Fitting a nanobody to a PqqD family protein

The surface this nanobody covers is mostly helical, with hydrophobic side chains lying beside acidic residues and a lysine. It belongs to a PqqD family protein from Nitrososphaerota, and the sequence shown may be one domain of it.

Target: MEEVRLKRRGALFKDEEGGLLLVNDDNQAFKVDEVVAYIWSICDGKTVNEVVMEFAKISNVEADEVRQPLMSLLEKLRSVSLIE

Starting nanobody: QVQLQESGGGLVQAGGSLRLSCAASERISSLLSVGWYRQAPGKEREFVATIASDGSTSYADSVKGRFTISRDNAKNTVYLQMNSLKPEDTAVYYCAAWELSGLTLRLYWGQGTQVTVSS

The two are predicted to dock like this:
Amino acid sequence: MEEVRLKRRGALFKDEEGGLLLVNDDNQAFKVDEVVAYIWSICDGKTVNEVVMEFAKISNVEADEVRQPLMSLLEKLRSVSLIE
Amino acid sequence: QVQLQESGGGLVQAGGSLRLSCAASERISSLLSVGWYRQAPGKEREFVATIASDGSTSYADSVKGRFTISRDNAKNTVYLQMNSLKPEDTAVYYCAAWELSGLTLRLYWGQGTQVTVSS
């Protein structure tokens, strides 16, 4: 199985109301919650499976249950240039 | 917000069968995975089974071969068929679902349904 390691793109900011924004390298801003900001922040240099295992542990759920949700989130992040 | 409603629990003798249902307020095709957990008195909640949006399934070792998870998108419901029930299967069974809405990832839990297996 090929192990592709994720690369984080863009930056995390807080707006004036304390909300979280991820801004990609094309200056497009996306509102995110703390969970998504966390996943984005920890994913750099990791495989998808490593992100899944780490998140399942902190969320106290089984990795197999969260695998598809996280894969879908990571694909959305890739589609808006917040990871590669 | 996703609301989950479990049903189908009850009292059954060892060796019997039950089918649990989890009805979702959102279309289950838009949920990324739906699963079942259980909690017996004095124990931690444990994983039982999950079905992902692509239809793939996973089971805890303790229930493999006896339990089957399935879904019916038209009825917006996920089922847990429990066969060859044992007293150790006695627990409250919870439905759980993951939703991704935009860039927001959320986990929802149902209220639980009691399953009691007598010897």

All structures and binding effects here are computed, and would need confirming by experiment. Residues are numbered sequentially along each chain, not by an antibody scheme. Every substitution is in the nanobody, and each mutant is compared with its parent, the best design so far, which is replaced only when a mutant improves on it.

What does W98R do in CDR3, where tryptophan rests against the target's F55, E65, V66 and P69? Predicted binding is reduced. Arginine forms a salt bridge with E65 and keeps P69, but loses F55 and V66, and the nanobody's S33 loses its hydrogen bond to the E65 backbone. The charge pair probably cannot replace the broad ring.

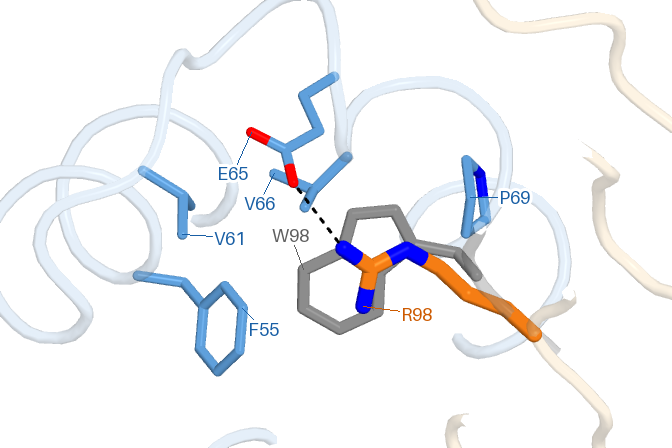
W98R beside target F55, V61, E65, V66 and P69, with the old side chain gray, the new one orange and target residues blue. Each close-up shows one of several predicted models, with close polar atoms joined by dashes; the discussion ignores those that don't recur across predictions.

Does T104S matter, at a CDR3 threonine that touches the target's D33? Predicted binding is essentially unchanged, so the parent stays. Serine touches D33 too, suggesting that the methyl group adds little here.

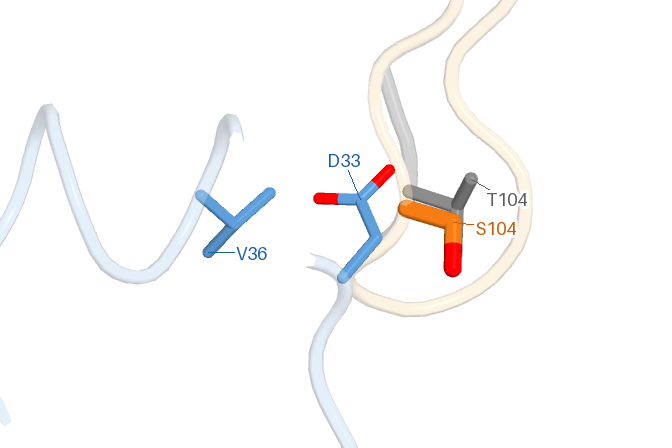
T104S near target D33 and V36.

How about S33T in CDR1? The serine hydrogen bonds to the backbone of target E65 and lies against P69. The modelled interface is about as good as before, and serine stays. Threonine preserves both interactions, so there seems to be room for a methyl group but no reward for it.

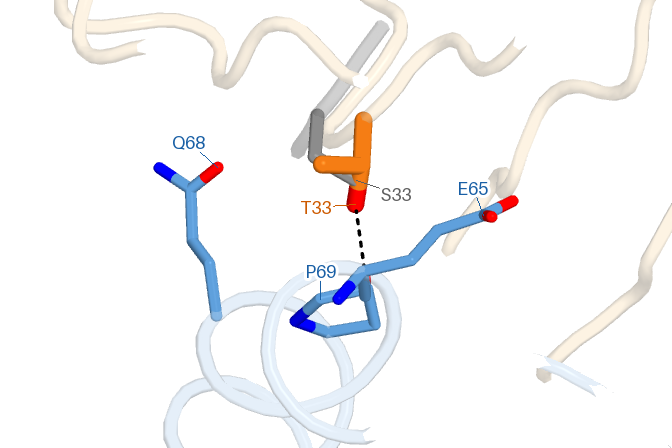
S33T with target E65, Q68 and P69.

What happens with L100H, at a CDR3 leucine lying across the target's S72, L73 and K76? The mutant is expected to be a much weaker binder. It has no reliable modelled position on the target, so its contacts are unknown, but a polar ring may be a poor match for this largely nonpolar patch.

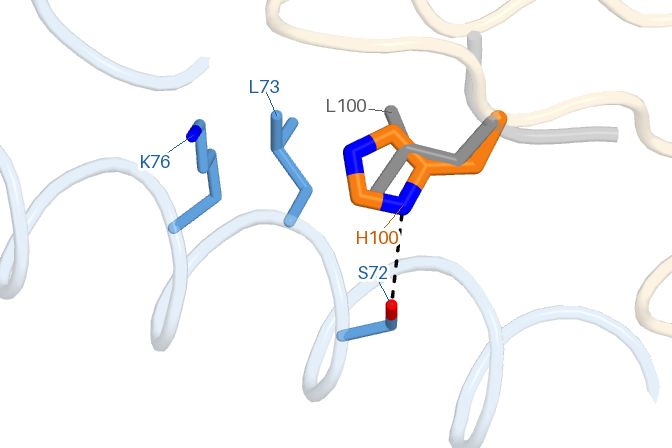
L100H with target S72, L73 and K76.

What does G102D change, where a CDR3 glycine only grazes the target's K76? Predicted binding holds roughly level, and the substitution is not kept. A hydrogen bond to K76 appears, but it uses the nanobody's backbone and so need not depend on an acidic side chain.

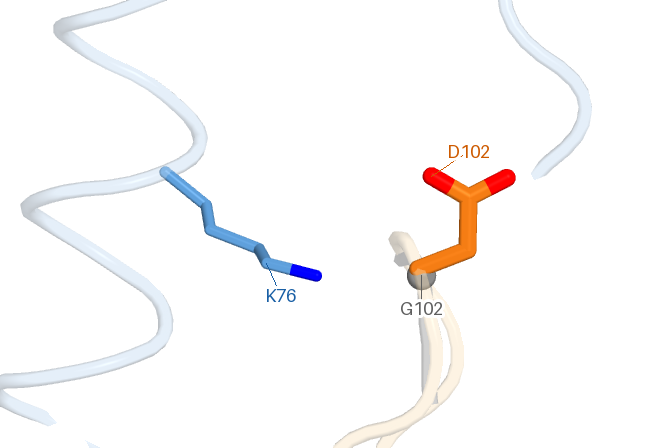
G102D beside target K76.

How does L103I fare, given that this CDR3 leucine nestles among the target's F30, V32, K76 and L77? It is a far poorer predicted binder, with no dependable model of the complex. Isoleucine is similarly hydrophobic but branches closer to the backbone, which suggests that shape matters at this site.

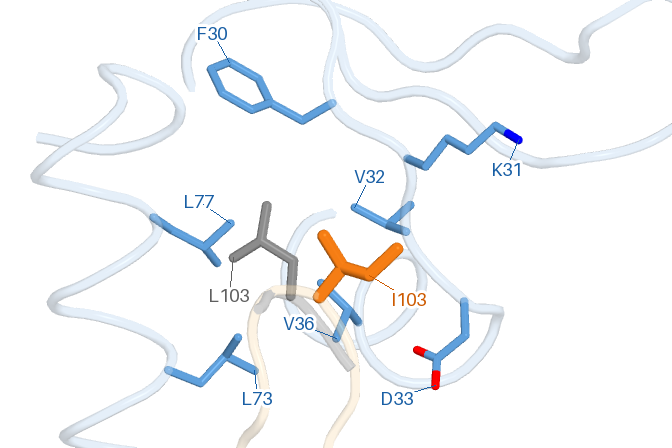
L103I laid onto the parent's pose, among target residues including F30, V32, L73 and L77.

What follows from T50I, at a CDR2 threonine resting on the target's E65? The modelled interface deteriorates. Isoleucine only brushes target D64 and E65, and the nanobody's W98 loses its contact with E65. A larger, wholly nonpolar side chain probably suits this acidic spot less well.

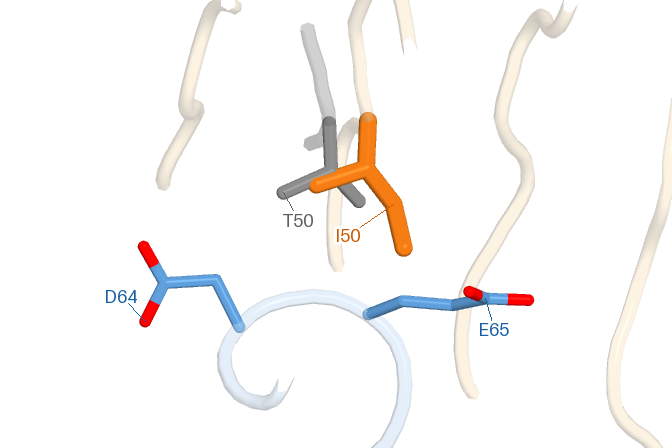
T50I beside target D64 and E65.

Does D54T make a difference, when this CDR2 aspartate hardly reaches the target's Q68? Predicted binding is improved, and this mutant becomes the parent. Threonine hardly reaches Q68 either, so local contacts do not explain the gain. Elsewhere, the nanobody's Y37 meets target V61, and its R45 hydrogen bonds to the backbone of target N60. Removing a negative charge near an acidic surface may help.

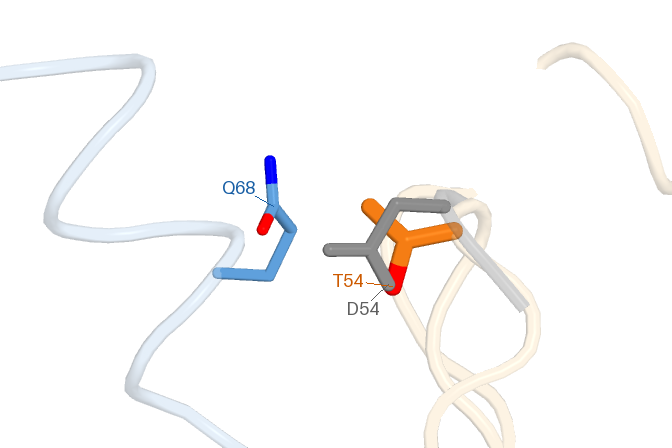
D54T near target Q68.

What about L32T together with T104S? In the parent, the CDR1 leucine touches target P69 and the threonine touches target D33. The pair is predicted to stabilize the complex, and both are carried forward. T32 keeps the P69 contact, while S104 adds a hydrogen bond to D33. T104S alone was neutral in an earlier parent, which hints at a role for T32, but this mutant cannot divide the credit.

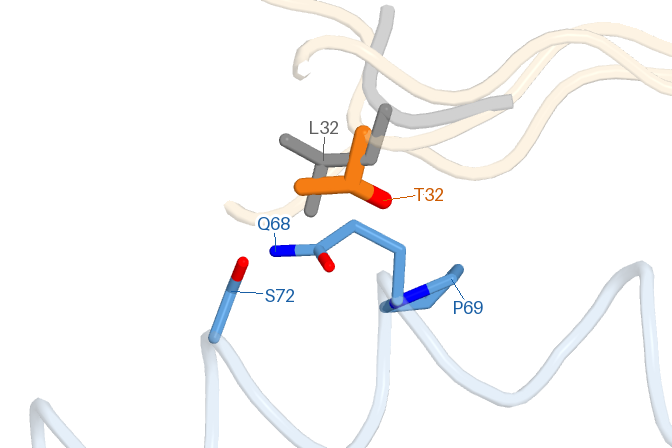
L32T with target Q68, P69 and S72.

What if T32A shortens that new threonine, which sits on the target's P69? The result is a poorer predicted binder. Alanine still touches P69, so the contacts offer no clear explanation, though threonine may fill the space or support the loop better.

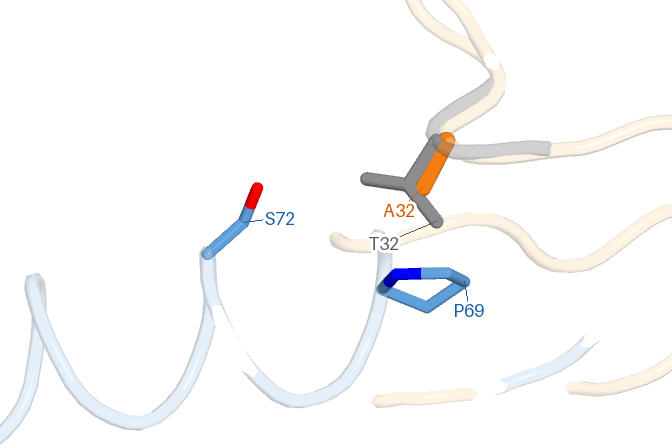
T32A with target P69 and S72.

How does L105F play out in CDR3? The leucine touches target V35, and its backbone hydrogen bonds to target D33. Predicted binding is sharply reduced. Phenylalanine keeps those interactions and also reaches the target's I39, F55, P69, L70 and L73, while the nanobody's W98 loses contact with target E65. The ring may crowd the site: touching more residues does not guarantee a better fit.

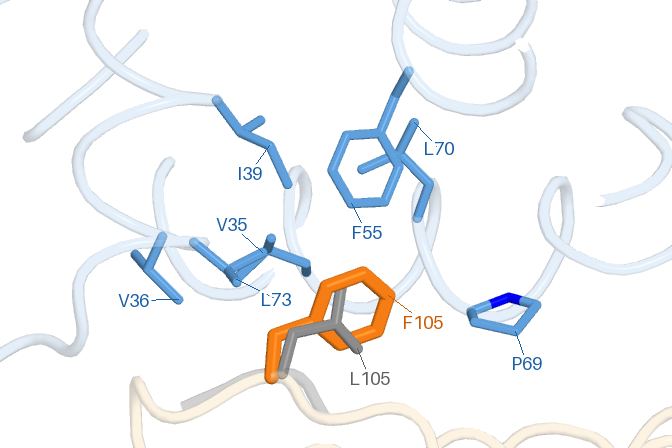
L105F among target residues including V35, I39, F55, L70 and L73.

What do W98H and G102Y do together? The tryptophan covers target F55, S59, E65, V66 and P69, and the glycine's backbone now hydrogen bonds to target K76. This mutant is expected to be a far weaker binder, and cannot be placed on the target with confidence. A smaller ring at 98, added bulk at 102 or both could be responsible.

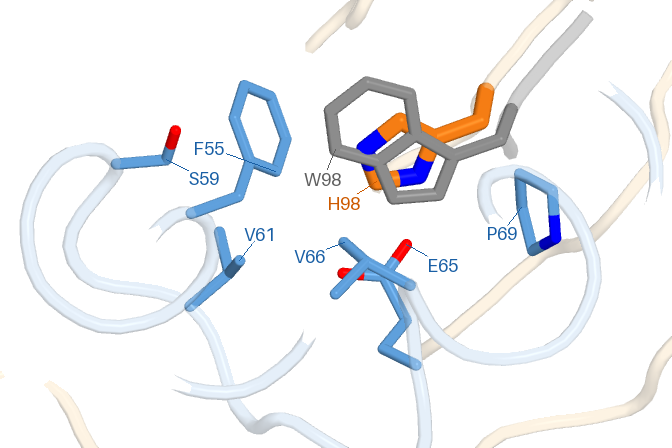
W98H among target residues including F55, E65, V66 and P69.

And T32I with T54S, where the threonines touch the target's P69 and Q68 respectively? The modelled interface deteriorates markedly. I32 spreads over target Q68, P69 and S72, S54 scarcely meets Q68, and the nanobody's S33 loses its hold on target E65 and P69. Isoleucine may displace its neighbour, although the effects of the two substitutions cannot be separated.

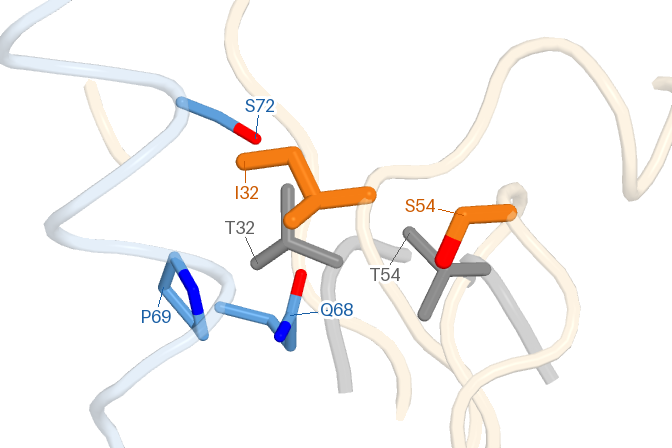
T32I and T54S with target Q68, P69 and S72.

What comes of L107R, at a CDR3 leucine that only skims the target's V61 and E65? The mutant is expected to be a stronger binder and becomes the parent. Arginine forms a salt bridge with E65. W98R made that pairing too, but here it probably pays because so little packing is given up.

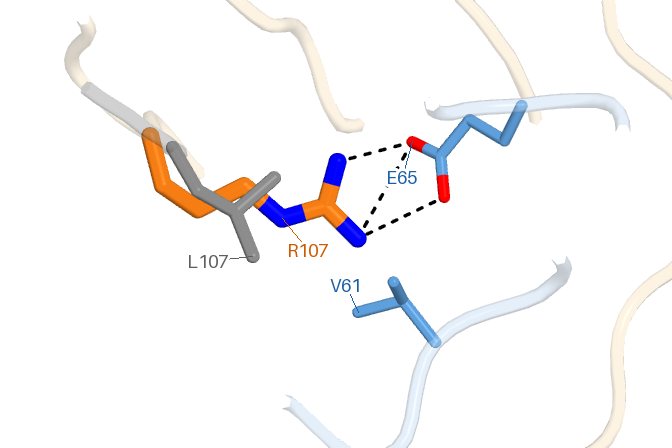
L107R beside target V61 and E65.

How does L100E compare with the leucine that lies along target S72, L73 and K76? It is predicted to destabilize the complex greatly. Glutamate keeps those neighbours, hydrogen bonds to S72 and forms a salt bridge with K76, so the local contacts alone do not account for the loss. Partly burying a charge may cost more than the new bonds return. Together with L100H, this points to a preference for a nonpolar side chain.

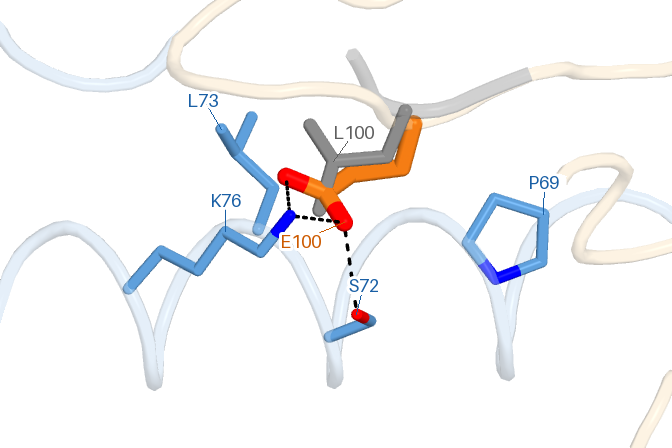
L100E with target P69, S72, L73 and K76.

What if T32L restores the original leucine in place of the threonine on target P69? Predicted binding is reduced, although leucine touches target S72 as well as P69. This isolates a benefit of T32 in the current parent. Since alanine also fell short, threonine's intermediate size or its hydroxyl may be what counts.

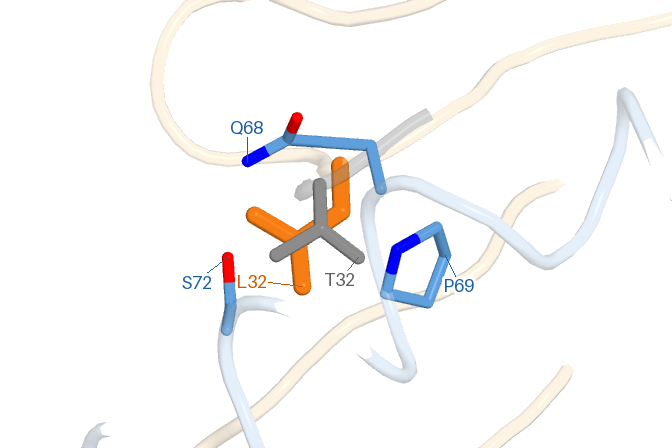
T32L with target Q68, P69 and S72.

What is the effect of W98Y plus L103N? The tryptophan contacts target F55, V61, E65, V66 and P69, and the leucine contacts target F30, V32, K76 and L77. The mutant is a much poorer predicted binder, with no trustworthy bound arrangement. Both substitutions remove nonpolar surface, a plausible cause, but neither is tested alone.

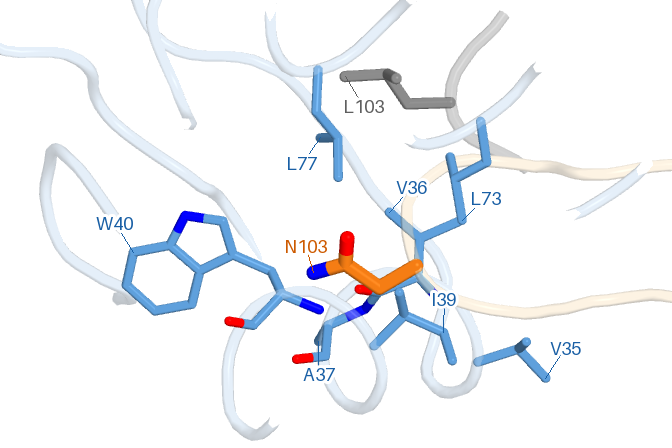
L103N laid onto the parent's pose, among target residues including V35, V36, L73 and L77.

How do T50H and S53I fare in CDR2, where the threonine leans on target E65 and the serine is at the fringe of target Q68? Predicted binding falls steeply. H50 touches target D64 and E65 and hydrogen bonds to the D64 backbone, while I53 makes little contact. The nanobody's S58 loses its hydrogen bond to D64. Histidine may disturb this polar patch, but isoleucine could share the blame.

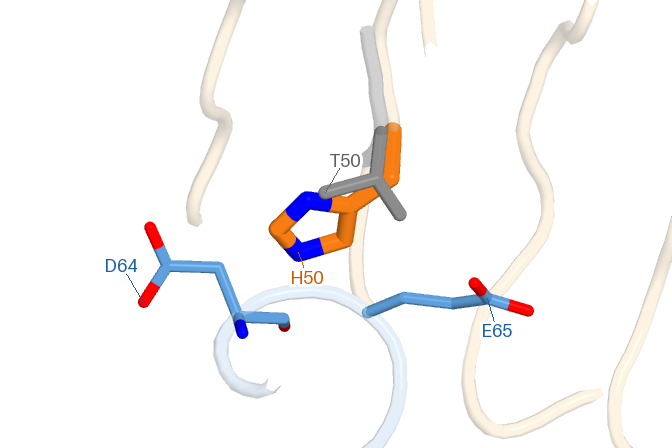
T50H beside target D64 and E65.

What does S33K do, at the serine that hydrogen bonds to the target's E65 backbone and touches P69? It is predicted to destabilize the complex severely, and no convincing bound model emerges. Although the nearby surface is acidic, lysine is probably too long for a space that accepts serine or threonine.

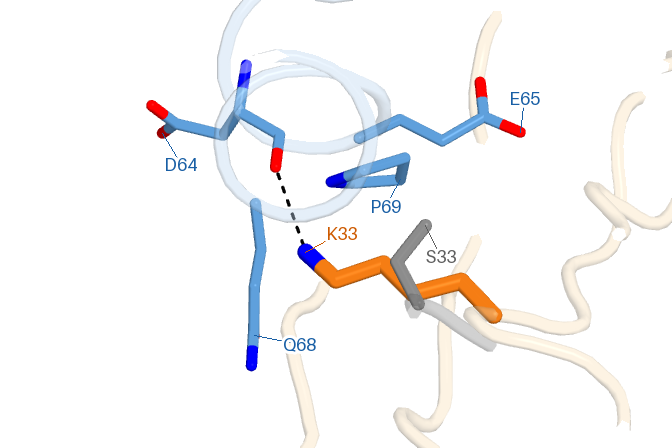
S33K with target D64, E65, Q68 and P69.

The best design overall carries L32T, D54T, T104S and L107R. It is expected to be a much stronger binder than the starting nanobody, and its interface is modelled with confidence.

Final nanobody: QVQLQESGGGLVQAGGSLRLSCAASERISSLTSVGWYRQAPGKEREFVATIASTGSTSYADSVKGRFTISRDNAKNTVYLQMNSLKPEDTAVYYCAAWELSGLSLRRYWGQGTQVTVSS

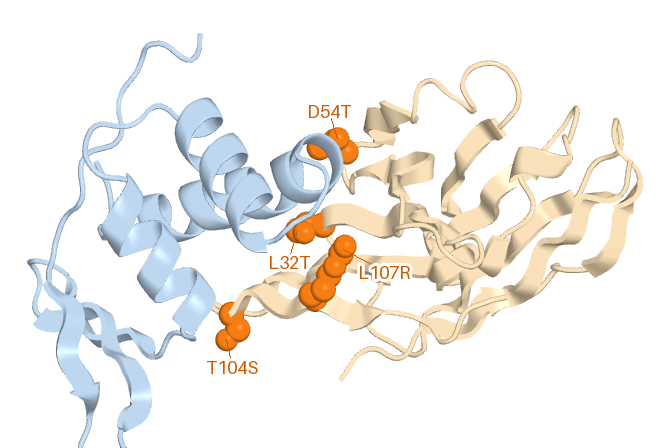
The whole final complex, with the target pale blue, the nanobody pale orange and the side chains that differ from the start as orange spheres.

For this target, the predictions favor a closely fitted hydrophobic core supplied by CDR3. That means tryptophan at 98 over the target's F55, V66 and P69, leucine at 100 along its S72, L73 and K76, leucine at 103 among its F30, V32 and L77, and leucine at 105 against its V35. Shape appears to matter as well as hydrophobicity, since isoleucine at 103 and phenylalanine at 105 are both strongly disfavored.

Around that core, the predictions favor small polar side chains on the nanobody: threonine at 32, 50 and 54, and serine or threonine at 33 and 104. The target's acidic stretch is met by hydrogen bonds from the nanobody's S33, Y37 and S58, and by arginine at 107, which pairs with target E65 from a position that previously made little contact. The changes to avoid are polar or charged replacements in the core and bulky side chains at 32, 33 or 50. In these models, a new salt bridge or a wider spread of contacts does not make up for disturbing a side chain that already fits.